# Tuning a minibinder against a Streptomyces Ig-like domain

The target, from a Streptomyces bacterial Ig-like domain-containing protein: MATASITVKANHTSVKARESVTLAGHAKDAKTGTKLVLQHMHNGKWTTLHANTTVKKGGVFKLTEKLRTKGTEHLRVSTSDGKTHSPTVTVKVH

The starting design, a 67-residue minibinder: MPSPRERLKRRLIRRGFEELDRYEALLDAYEALVAANGGASPRTARRYERRAARVLRRFLFNMPALD

The site lay mostly on the target's strands, where Thr22, Ala24, Gly25 and Val60 offered small or nonpolar surfaces among Lys9, Lys56, Lys57 and Lys62. The binder met it with two helices and a short tail. All structures and effects on binding here were predicted, not measured, and are best read as informed guesses.

Each step modified the best design so far and was compared with it. Residues belong to the binder unless assigned to the target.

## Step 1: isoleucine 13 to valine, leucine 20 to arginine, aspartate 21 to tyrosine

Under these swaps, predicted affinity fell sharply, and no reliable pose emerged. On the first helix, Ile13 had touched target Lys9, Leu20 had rested on target Val60 and Lys62, and Asp21 had formed a salt bridge with that Lys62. Adding a positive charge near the lysine while removing a negative one may have hurt, though no swap was isolated.

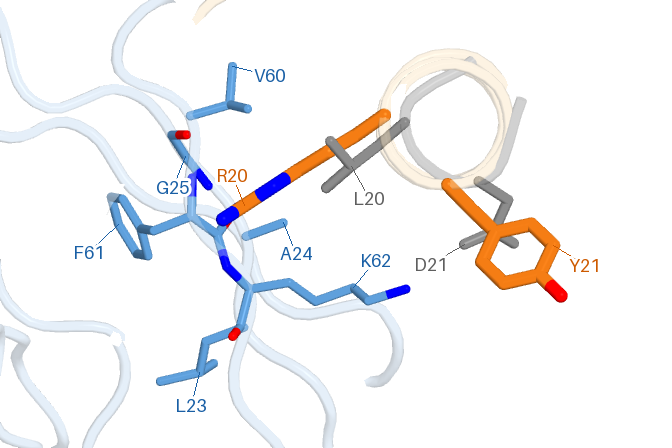
Leucine 20 to arginine and aspartate 21 to tyrosine, overlaid on the earlier pose near target Val60 and Lys62, with old side chains gray, new ones orange and target residues blue. The close-ups each come from a single predicted structure, whose polar contacts are dashed; only those that persist from model to model count as bonds in the text.

## Step 2: phenylalanine 17 to tyrosine

In this variant, the binder's modelled hold was far weaker. Phe17, on the first helix, had lain across target residues 9–11 and 22–24. Tyrosine kept part of that packing and hydrogen-bonded to the backbone of target Lys9, Thr22 and Ala24. These contacts did not explain the loss, although burying a hydroxyl costs it its water partners, which new bonds may not repay in every setting.

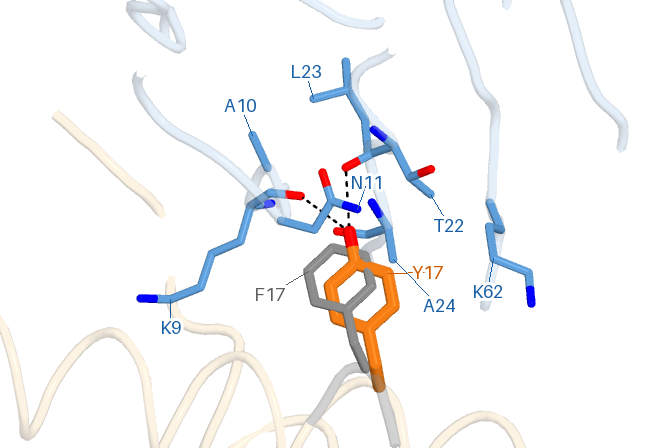
Phenylalanine 17 to tyrosine, with target Lys9, Asn11, Thr22 and Ala24.

## Step 3: phenylalanine 59 to leucine

The binder bearing this swap was predicted to stick less well. From the second helix, Phe59 had covered target Gly25 and Val60, whereas leucine reached only the valine. Glycine leaves its backbone exposed, and a flat ring probably covered it better than a shorter, branched side chain.

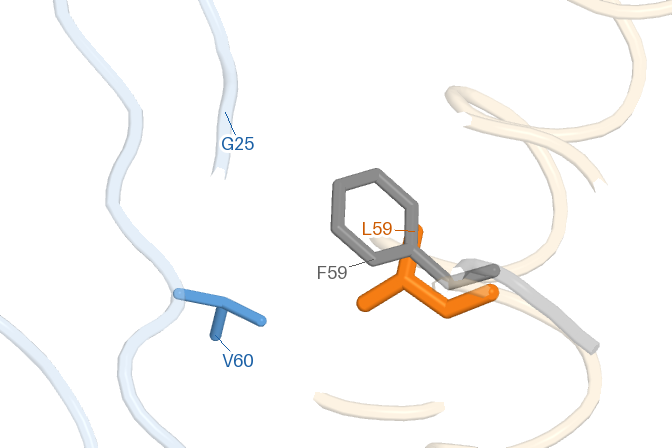
Phenylalanine 59 to leucine, with target Gly25 and Val60.

## Step 4: isoleucine 13 to alanine, tyrosine 23 to histidine, methionine 63 to serine

Here computed binding deteriorated greatly, leaving the binder's placement uncertain. Ile13 and Met63 had both touched target Lys9 from different helices, while Tyr23 had contacted target Val60 and hydrogen-bonded to the backbone of target Lys57. Shrinking all three plausibly removed too much nonpolar surface.

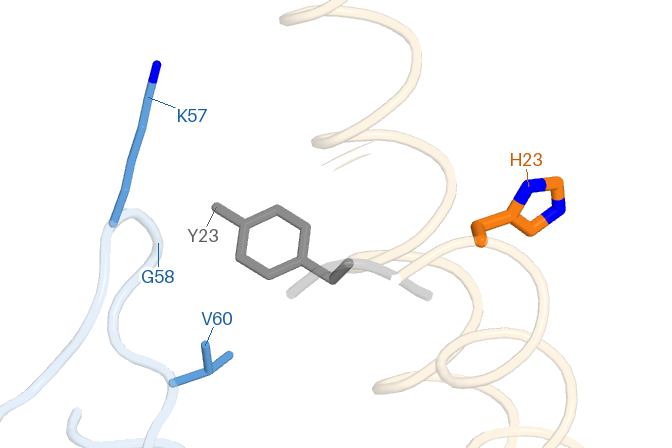
Tyrosine 23 to histidine, overlaid on the earlier pose near target Lys57, Gly58 and Val60.

## Step 5: isoleucine 13 to glutamine, phenylalanine 17 to isoleucine, alanine 65 to asparagine

Predicted affinity for this variant dropped steeply, with no trustworthy pose. Ile13 and the tail's Ala65 had offered nonpolar contact to target Lys9, and both became polar. Isoleucine at 17 may also have been too compact to replace the ring, but the effects could not be separated.

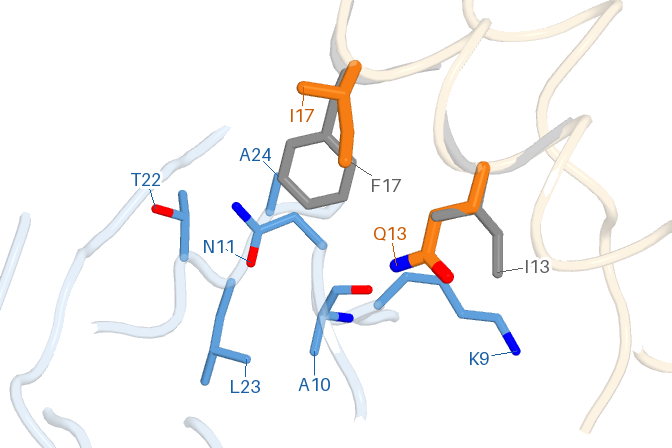
Phenylalanine 17 to isoleucine and isoleucine 13 to glutamine, overlaid on the earlier pose near target Lys9, Asn11 and Ala24.

## Step 6: phenylalanine 17 to leucine, glutamate 24 to aspartate, leucine 66 to aspartate

This trio badly hurt predicted binding, and the pose was unreliable. Besides removing the ring at 17, it shortened Glu24, the first-helix partner of target Lys56 and Lys62. It also put a charge in the tail where Leu66 had lain against target Thr7 and Gly25, a surface unlikely to reward one.

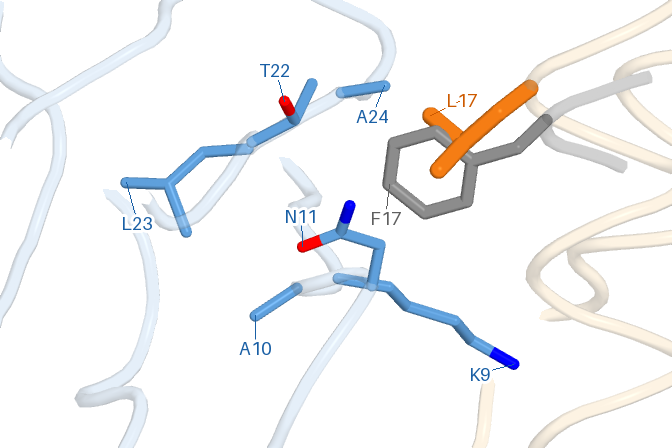
Phenylalanine 17 to leucine, with target Lys9, Asn11, Thr22 and Ala24.

## Step 7: phenylalanine 17 to leucine, glutamate 24 to arginine, leucine 66 to glycine

Under these swaps, computed affinity plunged, again without a dependable pose. Arginine reversed the charge facing target Lys56 and Lys62, and glycine removed the side chain at 66. Leucine 17 was shared with the previous step, making it a suspect, though it was never tested alone. The starting design remained the best design so far.

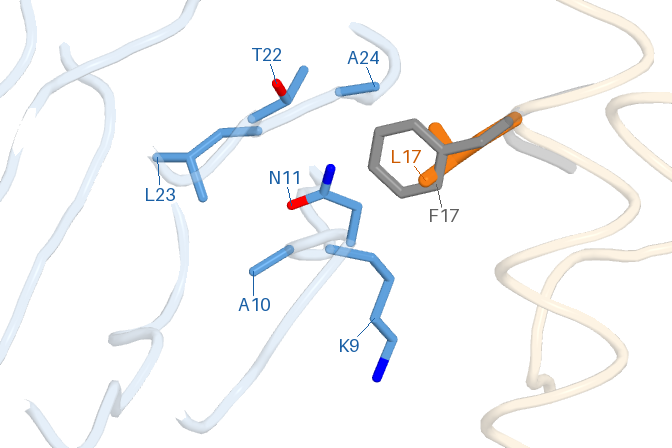
Phenylalanine 17 to leucine, overlaid on the earlier pose near target Lys9, Asn11, Thr22 and Ala24.

## Step 8: proline 64 to tyrosine

In this variant, the predicted hold was stronger. Pro64, at the end of the second helix, had made no lasting target contact. Tyrosine lay against target Thr7 and Lys9 and hydrogen-bonded to Thr7, including its backbone, while the tail's Asp67 gained a salt bridge with target Lys9. The large ring probably helped by putting an idle position to work. This became the best design so far.

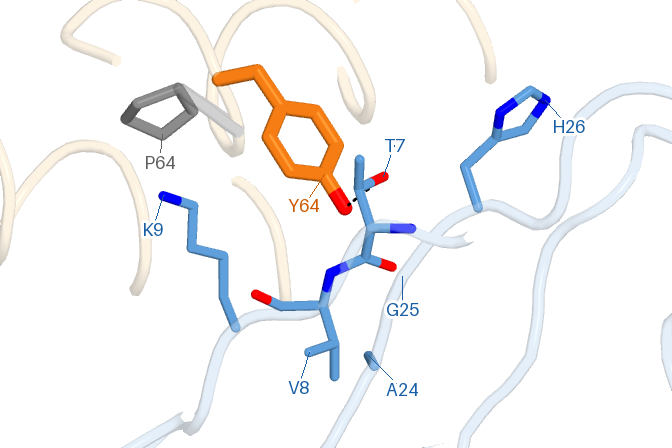
Proline 64 to tyrosine, with target Thr7, Val8 and Lys9.

## Step 9: tyrosine 23 to isoleucine, alanine 52 to histidine, tyrosine 64 to phenylalanine

The binder bearing these swaps was expected to stick better than the best design so far. Ile23 only grazed target Val60, giving up tyrosine's hydrogen bond to the backbone of target Lys57. His52, at a previously idle second-helix position, took over that bond and leaned against the lysine. Phe64 traded its hydrogen bonds for broader packing over target Thr7, Val8, Lys9 and Gly25.

Elsewhere, Asp21 lost its salt bridge, Leu20 left target Val60, and Phe17 left target Leu23. No single swap could be credited, and all three were carried forward.

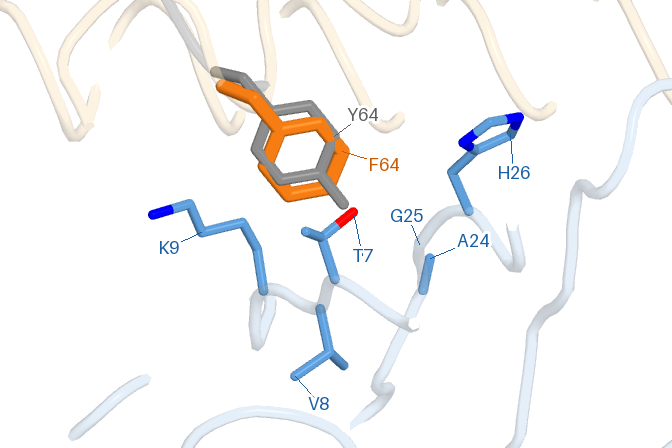
Tyrosine 64 to phenylalanine, with target Thr7, Val8, Lys9 and Gly25.

## Step 10: lysine 9 to leucine

Modelled binding held about steady. The binder's Lys9, on the first helix, had sat near the target's own Lys9. Leucine removed that pairing of like charges without making a stable contact, and Leu20 regained target Val60. The repulsion was probably mild, since flexible lysines can turn apart. The swap was not kept.

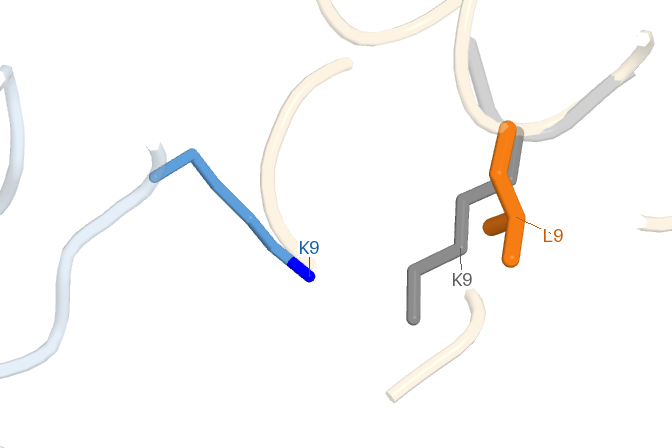
Binder lysine 9 to leucine, beside target Lys9.

## Step 11: glutamate 24 to leucine

Predicted affinity stayed much the same. Leucine still touched target Lys56 but could not form the salt bridge with target Lys62. Phe17 and Leu20 gained packing, while Leu27 lost its contacts with target Lys56 and Lys57. Either the bridge was worth little or the repacking compensated for it. Glu24 stayed.

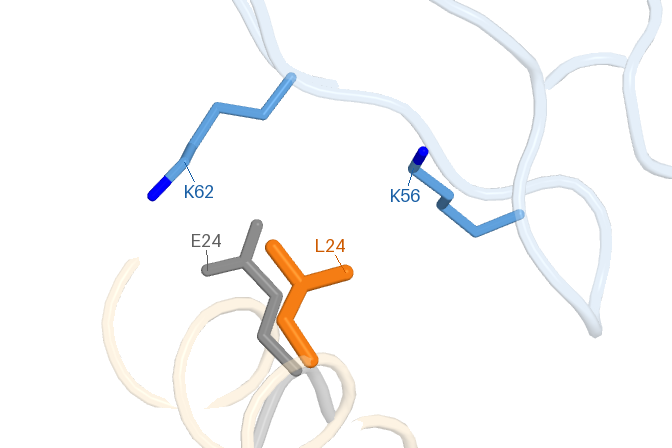
Glutamate 24 to leucine, with target Lys56 and Lys62.

## Step 12: lysine 9 to arginine, leucine 27 to aspartate, histidine 52 to arginine

This combination made little difference to computed binding and was set aside. Arg9 remained near target Lys9. Asp27, on the first helix, merely brushed target Lys56, and Glu24 lost its packing there. Arg52 preserved the packing and backbone bond with target Lys57, which may have offset bringing like charges together.

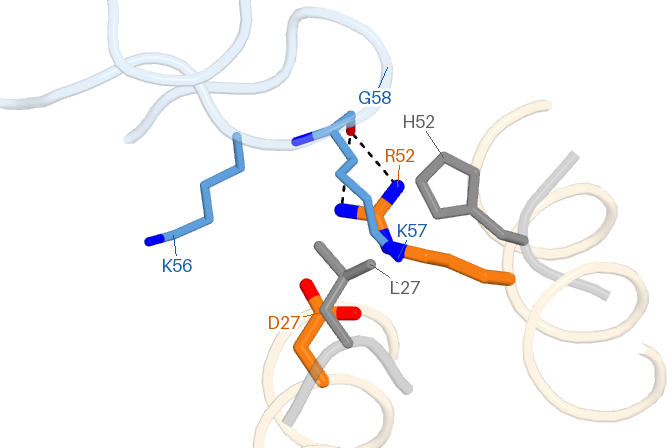
Histidine 52 to arginine and leucine 27 to aspartate, with target Lys56, Lys57 and Gly58.

## Step 13: leucine 27 to lysine

Under this swap, expected affinity held roughly level. Unlike leucine, Lys27 made no persistent contact with target Lys56 or Lys57. Glu24 lost its packing against target Lys56 and His52 lost its backbone bond, but Tyr48 came against target Lys57. This end of the interface seemed able to exchange contacts cheaply. The swap was dropped.

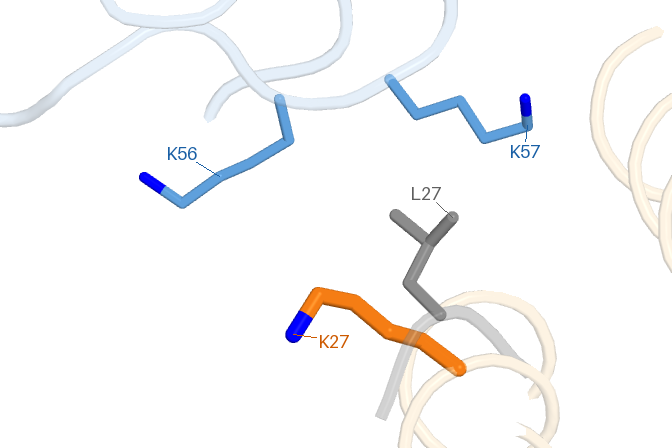
Leucine 27 to lysine, with target Lys56 and Lys57.

## Step 14: lysine 9 to glutamate, isoleucine 13 to tryptophan, phenylalanine 17 to glutamine

In this variant, the modelled hold was weaker. Trp13 spread over the patch Phe17 had occupied, while Gln17 hydrogen-bonded to target Lys62 and Glu9 found no steady partner. Glu24 switched its salt bridge from target Lys62 to Lys56, and Leu27 lost contact. A ring supplied from one helical turn away apparently could not make up for the combined changes.

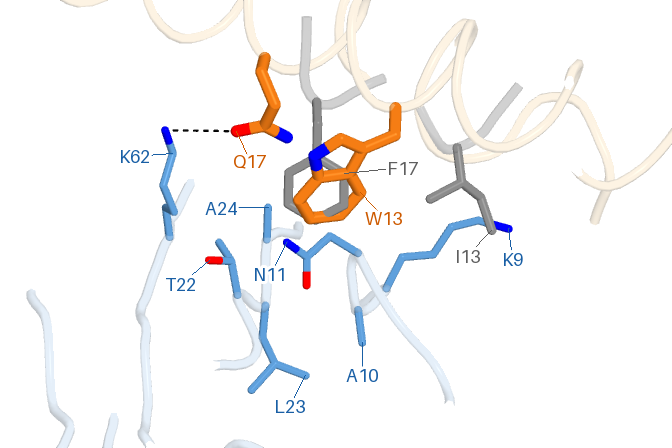
Isoleucine 13 to tryptophan and phenylalanine 17 to glutamine, with target Asn11, Thr22, Ala24 and Lys62.

## Step 15: leucine 27 to tyrosine

The binder bearing this swap was predicted to stick about as well as the best design so far, which was retained. Like lysine, tyrosine lost hold of target Lys56 and Lys57, with the same shifts at Glu24, Tyr48 and His52. Position 27 appeared to contribute little.

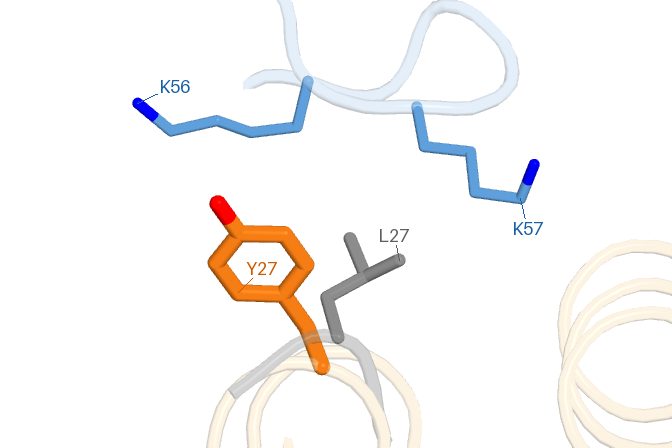
Leucine 27 to tyrosine, with target Lys56 and Lys57.

## Step 16: phenylalanine 17 to tyrosine, phenylalanine 59 to tyrosine, methionine 63 to phenylalanine

Computed binding was essentially unchanged. All three rings kept their predecessors' packing. Tyr17 made the same backbone bonds as in step 2, Tyr59 bonded to the backbone of target Gly25, and Phe63's backbone bonded to target Lys9, while Phe64 lost target Val8. Tyr17 had been very costly earlier, so its effect evidently depended on the surrounding design, for reasons the contacts left unclear. None of these swaps was kept.

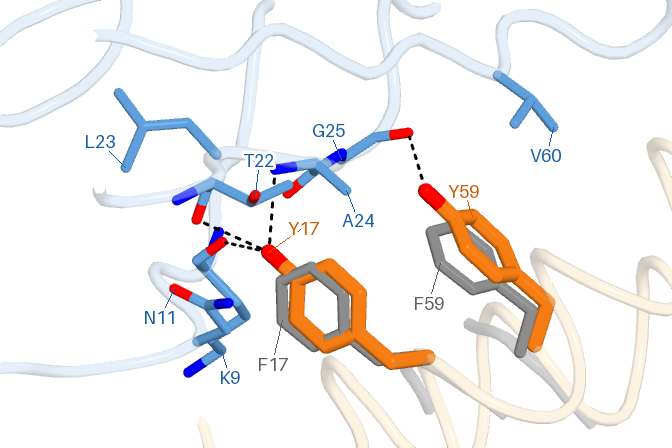
Phenylalanines 17 and 59 to tyrosine, with target Lys9, Thr22, Ala24, Gly25 and Val60.

## Step 17: glutamate 24 to alanine, leucine 60 to serine, phenylalanine 64 to tyrosine

Predicted affinity went down. Ala24 no longer reached target Lys56 or Lys62, and Ser60, on the second helix, lost leucine's contact with target His26. Tyr64 hydrogen-bonded to target Thr7 and the His26 backbone but left Val8 and Gly25. Asp21 recovered its salt bridge amid other rearrangements. Lost packing was a plausible cause, though no swap could be singled out.

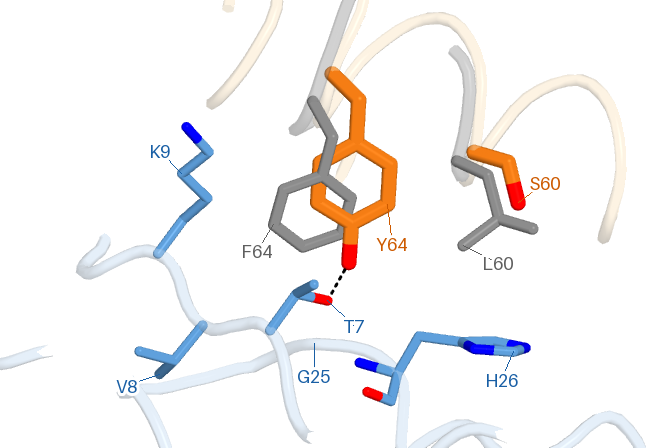
Phenylalanine 64 to tyrosine and leucine 60 to serine, with target Thr7, Val8, Gly25 and His26.

## Step 18: methionine 63 to leucine

This swap scarcely changed predicted binding and was not adopted. Leucine kept the contact with target Lys9 but lost target Ala24, while Glu24 gained a salt bridge with target Lys56. Nonpolar bulk seemed to matter more here than exact shape.

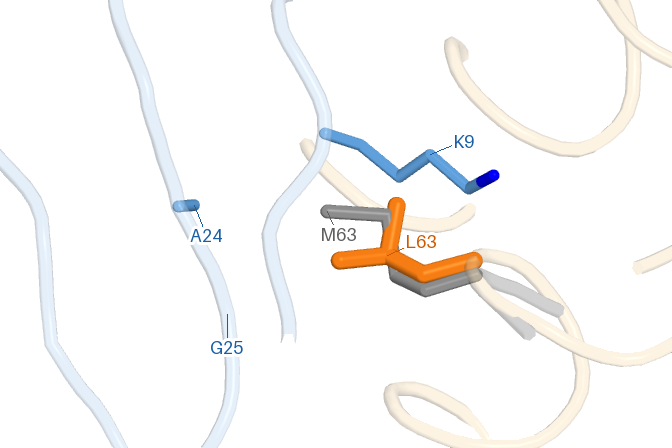
Methionine 63 to leucine, with target Lys9, Ala24 and Gly25.

## The final design

The best design overall came from step 9: MPSPRERLKRRLIRRGFEELDRIEALLDAYEALVAANGGASPRTARRYERRHARVLRRFLFNMFALD

It carried tyrosine 23 to isoleucine, alanine 52 to histidine and proline 64 to phenylalanine. It was predicted to bind far better than the start, with a confidently modelled interface.

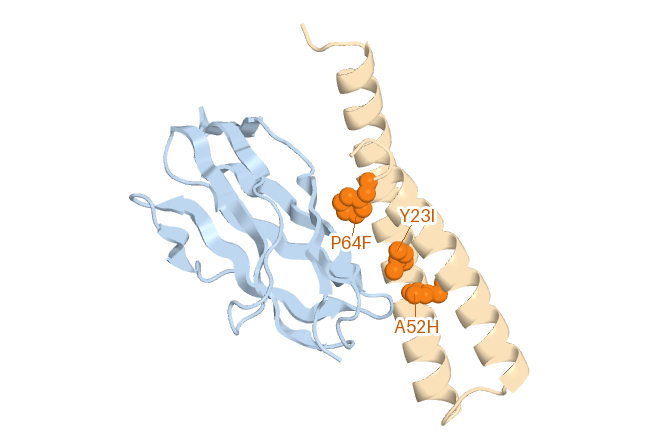
The final complex, with the target pale blue, the binder pale orange and the side chains that differ from the start as orange spheres.

## What this target wants

The predictions favored aromatic rings laid across the target's strands: Phe17 over Ala10, Asn11, Thr22 and Ala24, Phe59 over Gly25 and Val60, and a ring at 64 beside Thr7 and Lys9. Nonpolar side chains at binder positions 13, 20, 60 and 63 surrounded them, with some freedom of shape at 63.

The edges were more forgiving. Histidine or arginine at 52 could reach the backbone of target Lys57, and Glu24 and Asp67 paired with target lysines, although the Glu24 bridge was dispensable. Binder positions 9 and 27 tolerated varied chemistry.

The predictions argued against removing the rings at 17 or 59, shrinking several packing residues together, or assuming that extra hydrogen bonds would improve a well-packed contact.